Interviewer: The target is the DUF6318 domain-containing protein from Sediminihabitans luteus.

Target sequence: MLATGGCTGGGAAQGAASPPASSAPTVSGSSEPTATTVTPTPAATPTATGTAVKPVRPADLDRTDARGAEAAATYFLELYPYVMATGDTAEWDAMTFEKTCEFCTKISDAALAYSAGGKSVTGGDVHLGAVERLSKDSLTGIYPVRVNIRQDDSTLLDSSGSTIQVLEGISSTLIVETVRDDTGWLVAAVSVDA

Starting nanobody: QVQLVESGGGLVQPGGSLRLSCAASRSISSFILVGWYRQAPGKERESVASHDFLGKIHYADSVKGRFTISRDNAKNTVYLQMNSLKPEDTAVYYCTTLKSVVSRESWGQGTQVTVSS

Designer: All structures and binding effects here are model predictions, and experiments might show something different.

Interviewer: Numbering each chain sequentially, what does V101M do in the binder's CDR3?

Designer: It ranks lower, so the starting design remains the baseline. Val101 rests against the target's Asp137, Ile142 and Pro144, with a backbone hydrogen bond to Glu177. With methionine, no reliable binding arrangement emerges. The site may suit a compact side chain better than a long, flexible one.

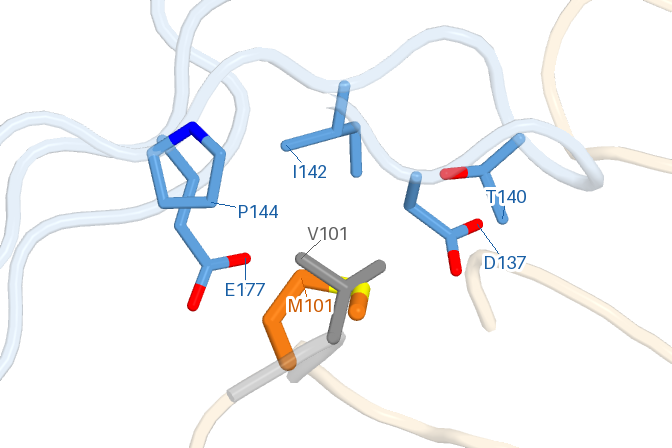
V101M is shown with the old side chain in gray, the new one in orange, and target Asp137, Ile142, Pro144 and Glu177 in blue. Dashes in these pictures mark polar contacts in a single prediction; the discussion ignores those that don't recur across predictions.

Interviewer: What about F53E, in CDR2?

Designer: That is predicted to be damaging and is dropped. Phe53 covers a largely nonpolar target patch of Phe97, Thr100, Ile142, Val179 and Ala188. The glutamate variant cannot be placed with confidence, plausibly because burying a charge there is costly.

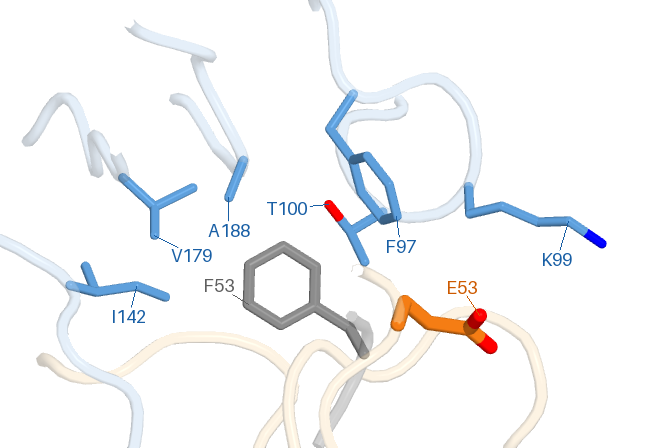
F53E is shown with target Phe97, Thr100, Ile142, Val179 and Ala188.

Interviewer: And F53M/L54I, in the same loop?

Designer: The pair ranks lower than the baseline. Binder Phe53 and Leu54 both lean on the target's Phe97, while the new residues' contacts are uncertain. Staying hydrophobic is apparently not enough, though this round cannot separate the two replacements.

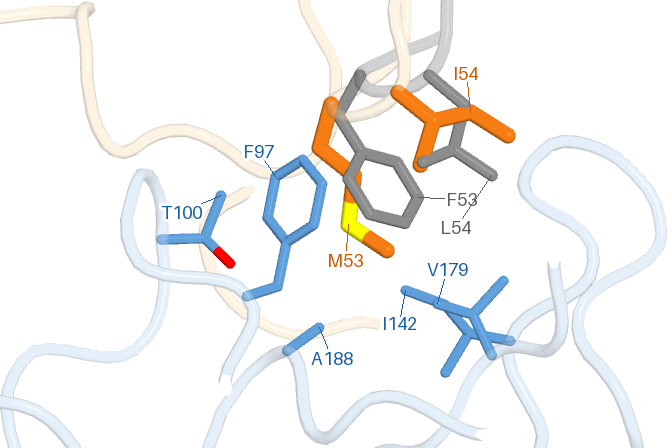
F53M/L54I is shown with target Phe97, Thr100, Ile142, Val179 and Ala188.

Interviewer: How does I32V/L54I fare, across CDR1 and CDR2?

Designer: It is predicted to be deleterious, so the baseline stands. Ile32 sits against target Thr100 and Ile142, and Leu54 against target Phe97, but the variant has no dependable placement. The shorter valine might lose reach, or L54I might account for the decline.

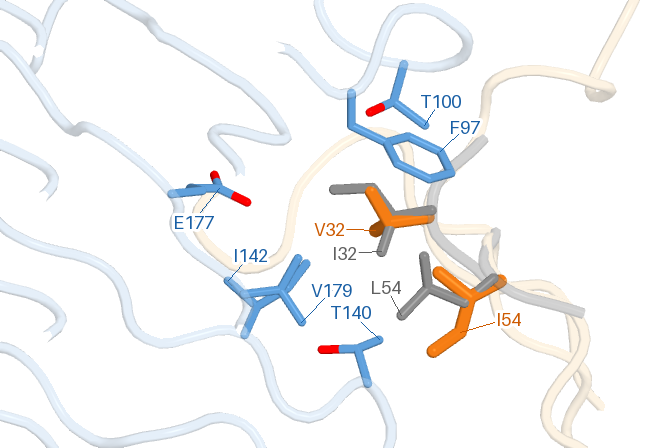
I32V/L54I is shown with target Phe97, Thr100, Ile142 and Val179.

Interviewer: What happens with L33Y, in CDR1?

Designer: It ranks lower and is set aside. Leu33 makes a nonpolar contact with the target's Leu139, and with tyrosine the binder's position becomes uncertain. A bulky, rigid ring may be hard to accommodate there.

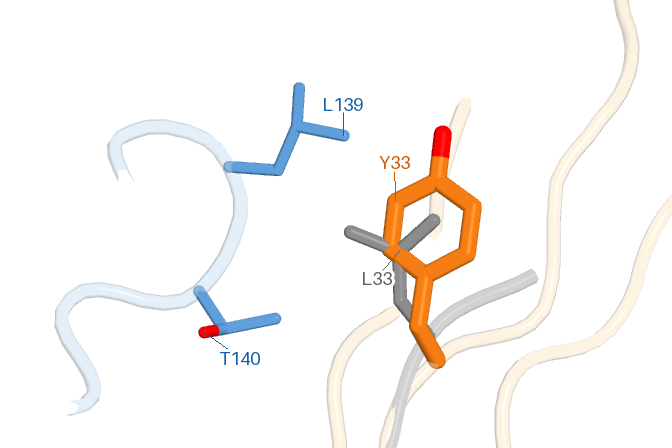
L33Y is shown with target Leu139 and Thr140.

Interviewer: And F31L/E105P, in CDR1 and CDR3?

Designer: This pair ranks higher and becomes the baseline. Binder residue 31 only grazes target Thr100, as either phenylalanine or leucine, and residue 105 has no consistent target contact before or after. The contacts therefore don't explain the gain. Loop shape might, since proline restricts the backbone, but neither replacement can be credited alone.

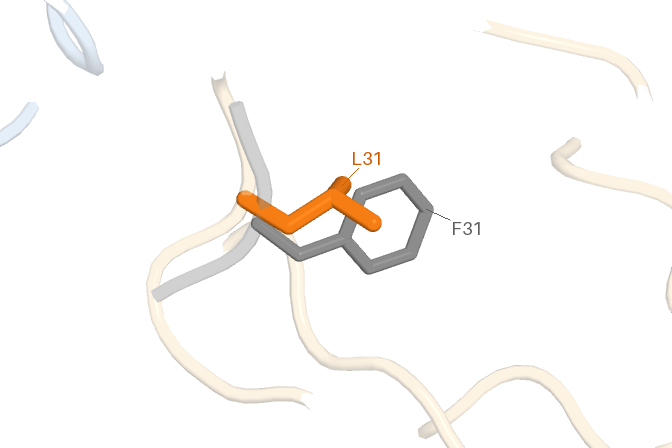
F31L is shown with no target residue near enough to draw.

Interviewer: On that baseline, what does L54I do by itself?

Designer: It is predicted to be strongly damaging, so leucine stays. Leu54 lies against target Phe97, whereas the isoleucine variant finds no convincing fit. The two side chains are the same size, which suggests that shape matters: isoleucine branches closer to the backbone. It may also have contributed to the earlier declines that included it.

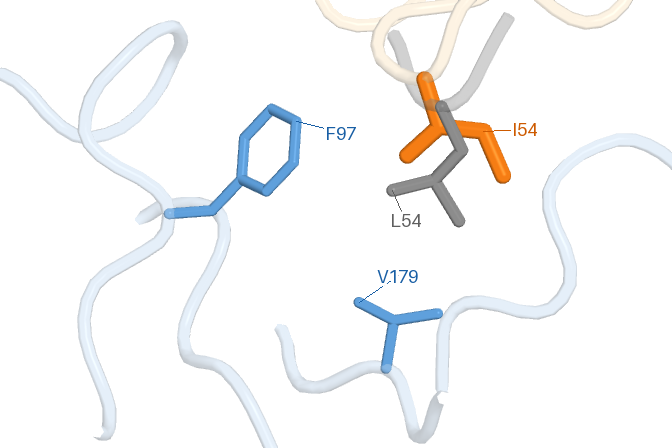
L54I is shown with target Phe97 and Val179.

Interviewer: How about L33W?

Designer: It ranks far lower and is discarded. In this baseline, Leu33 only brushes target Leu139 and Thr140, yet tryptophan leaves the complex poorly defined. Together with the tyrosine result, that suggests little room for a large aromatic group.

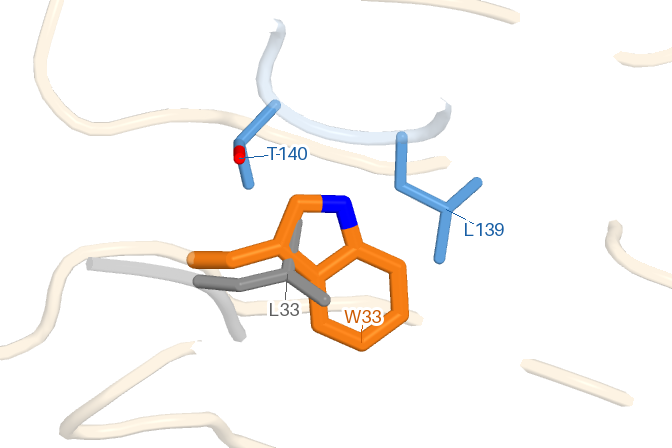
L33W is shown with target Leu139 and Thr140.

Interviewer: What is the prediction for L54D?

Designer: Aspartate is predicted to be highly deleterious, leaving the baseline as it is. Leu54's contact with target Phe97 gives way to an uncertain arrangement. A short, charged side chain is probably a poor substitute for leucine against that nonpolar ring.

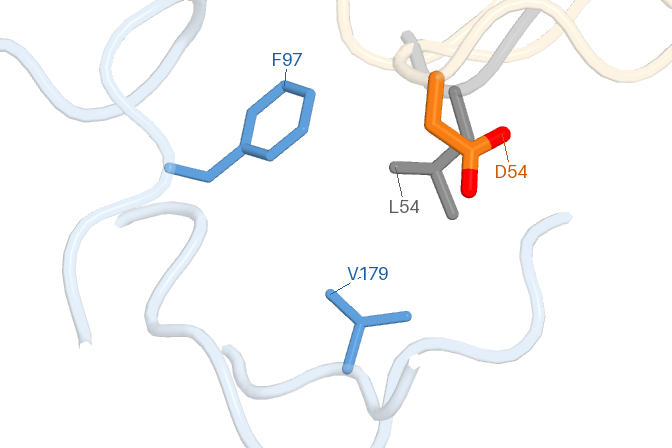
L54D is shown with target Phe97 and Val179.

Interviewer: And L54F/V102I, in CDR2 and CDR3?

Designer: Together they rank far lower, and neither is kept. Leu54 meets target Phe97, and Val102 meets target Pro144 and Ile175, but the variant's contacts cannot be assigned reliably. Both replacements add bulk, so crowding at either site is possible.

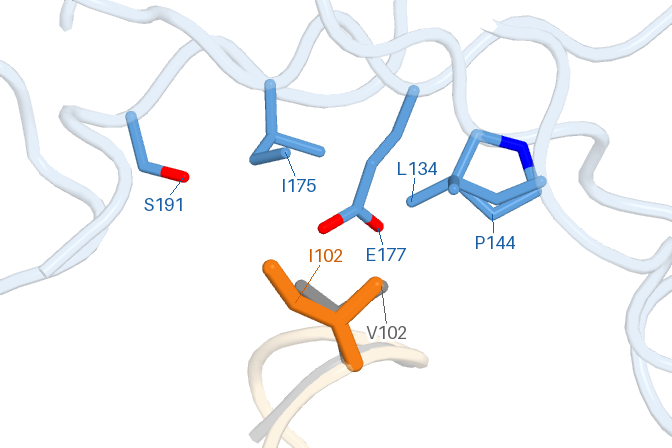
V102I is shown with target Leu134, Pro144, Ile175 and Glu177.

Interviewer: What does F53L do?

Designer: It is predicted to be beneficial and joins the baseline. Leu53 keeps the ring's contacts with target Phe97 and Thr100 but gives up Ile142, Val179 and Ala188. Meanwhile, binder Leu54 gains target Asp181, and binder Ile32 loses target Thr140. A smaller nonpolar residue may let the loop settle more comfortably, even though it touches less of the target.

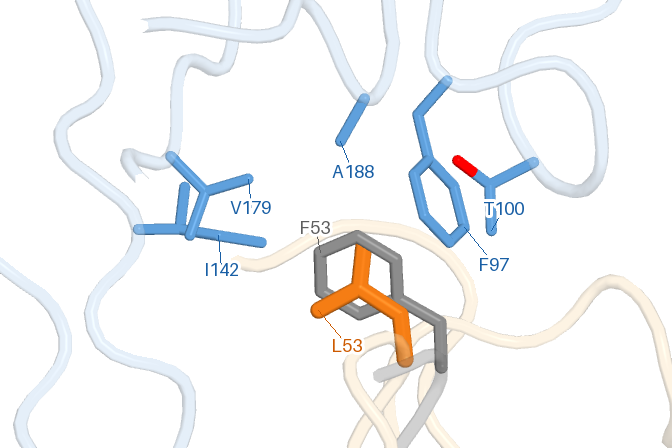
F53L is shown with target Phe97, Thr100, Ile142, Val179 and Ala188.

Interviewer: Back in CDR1, what about L31D?

Designer: That ranks far lower, so Leu31 remains. The leucine only skims target Thr100, yet the aspartate variant has no trustworthy placement. So faint a contact doesn't explain the drop. The charge might disturb the loop itself.

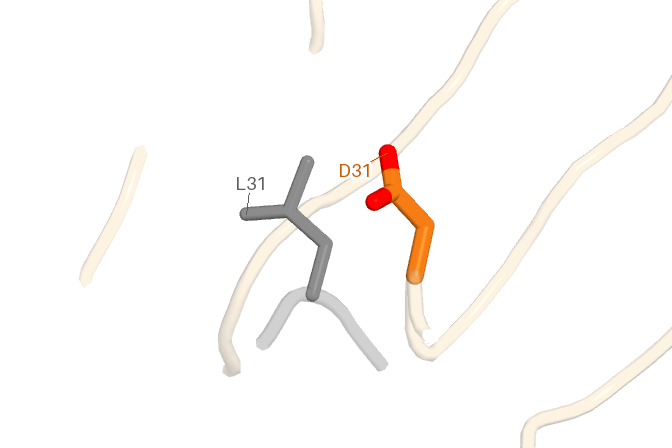
L31D is shown with no target residue close enough to appear.

Interviewer: How does L53I compare with the baseline?

Designer: It is predicted to be strongly deleterious and is dropped. Ile53 touches target Phe97 and Thr100 just as leucine does, but contacts shift elsewhere. Binder Ile32, Leu54 and Val102 lose target Ile142, Phe97 and Pro144, respectively, while binder Ile32 and Val101 gain target Thr140. Branching beside the backbone may nudge all three loops into a poorer fit.

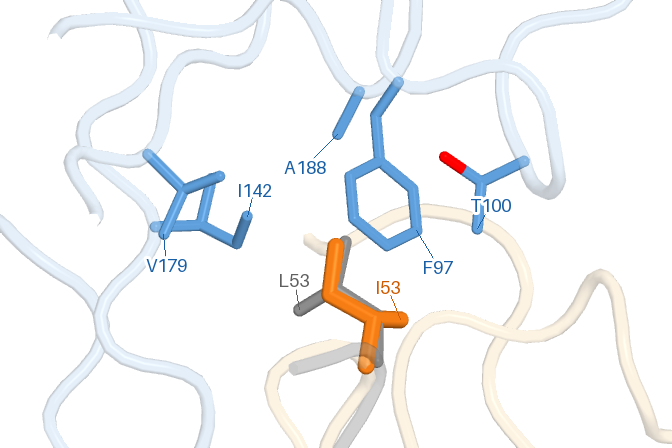
L53I is shown with target Phe97, Thr100, Ile142, Val179 and Ala188.

Interviewer: And S30Y, in CDR1?

Designer: It ranks lower, so serine stays. Ser30 makes only glancing contact with target Lys99 and Thr100. Tyrosine lies against both and reaches target Glu102, while binder Leu53 gains target Ile142. Those additions don't explain the decline, but they show that a broader interface need not rank higher.

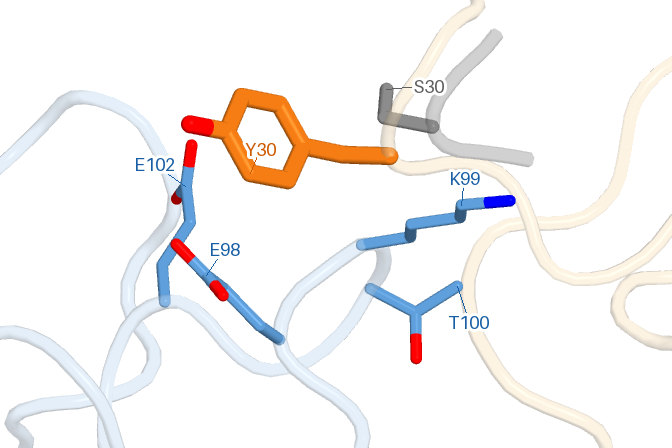
S30Y is shown with target Glu98, Lys99, Thr100 and Glu102.

Interviewer: What comes of L31V/S100G, in CDR1 and CDR3?

Designer: The combination is predicted to be very damaging and is not kept. Binder residue 31 grazes target Thr100 either way. Binder Ser100 forms a hydrogen bond with target Glu177, which glycine scarcely reaches. Losing that bond and loosening the loop is a plausible cause, although the valine could contribute too.

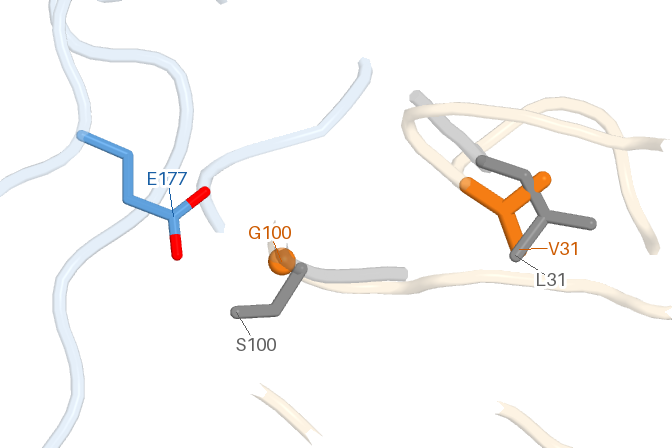
L31V/S100G is shown with target Glu177.

Interviewer: What about L33N/V102I, in those same loops?

Designer: It ranks far lower, and the baseline holds. Asn33 retains leucine's contact with target Thr140, which binder Ile32 now also meets. Binder Ile102 keeps valine's contact with target Ile175 but loses Pro144. Either that loss or the added polarity at position 33 could be responsible.

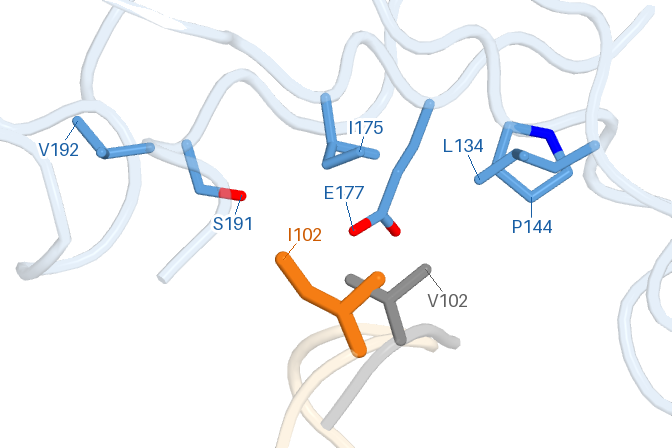
V102I is shown with target Leu134, Pro144, Ile175 and Glu177.

Interviewer: And D52S, in CDR2?

Designer: It is predicted to be highly advantageous and becomes the baseline. Asp52 only brushes target Leu139 and Thr140, whereas Ser52 settles against Thr140, and binder His58 gains a contact with target Leu139. The target loop there also carries Asp137 and has no positive charge, so a small, neutral residue may approach it more easily than a carboxylate.

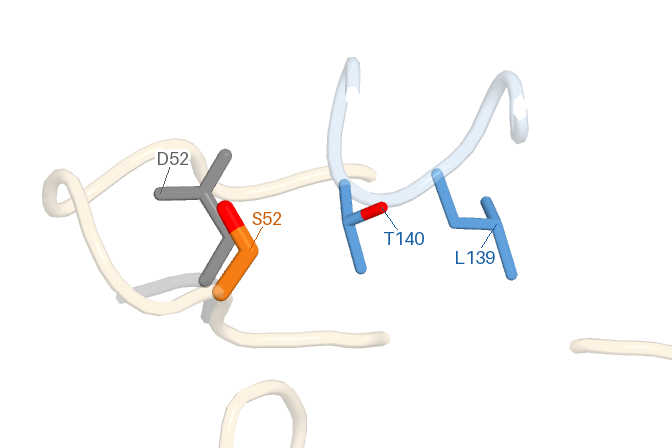
D52S is shown with target Leu139 and Thr140.

Interviewer: Which design ranks highest overall?

Designer: The one carrying F31L/D52S/F53L/E105P. It ranks far higher than the starting nanobody, and its interface is predicted with confidence.

Final sequence: QVQLVESGGGLVQPGGSLRLSCAASRSISSLILVGWYRQAPGKERESVASHSLLGKIHYADSVKGRFTISRDNAKNTVYLQMNSLKPEDTAVYYCTTLKSVVSRPSWGQGTQVTVSS

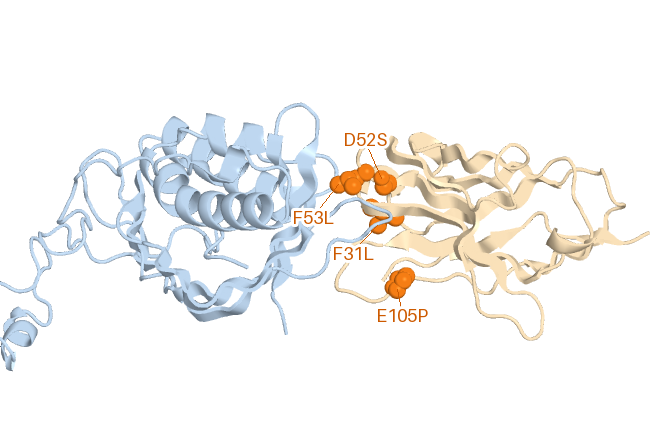
The whole final complex is shown with the target in pale blue, the binder in pale orange, and side chains that differ from the start as orange spheres.

Interviewer: So what does this target want from a binder?

Designer: The predictions favor modestly sized nonpolar side chains with particular shapes. In CDR2, Leu53 covers target Phe97, Thr100 and Ile142, while Leu54 meets target Phe97, Val179 and Asp181. Small, neutral Ser52 sits against target Thr140, with His58 against target Leu139.

In CDR1, Ile32 contacts target Thr100 and Ile142, and Leu33 contacts target Leu139 and Thr140. In CDR3, Ser100 and the Val101 backbone form hydrogen bonds with target Glu177. Compact Val101 also fits among target Asp137, Thr140, Ile142 and Pro144, while Val102 rests on target Pro144 and Ile175. Binder Leu31 and Pro105 are favored as a pair, despite having little direct contact.

The predictions argue against negative charge at binder positions 31, 52, 53 and 54, isoleucine at 53 or 54, large rings at 30 or 33, and methionine at 101. Glycine at 100 and isoleucine at 102 are suspect too, though they appear only alongside other replacements.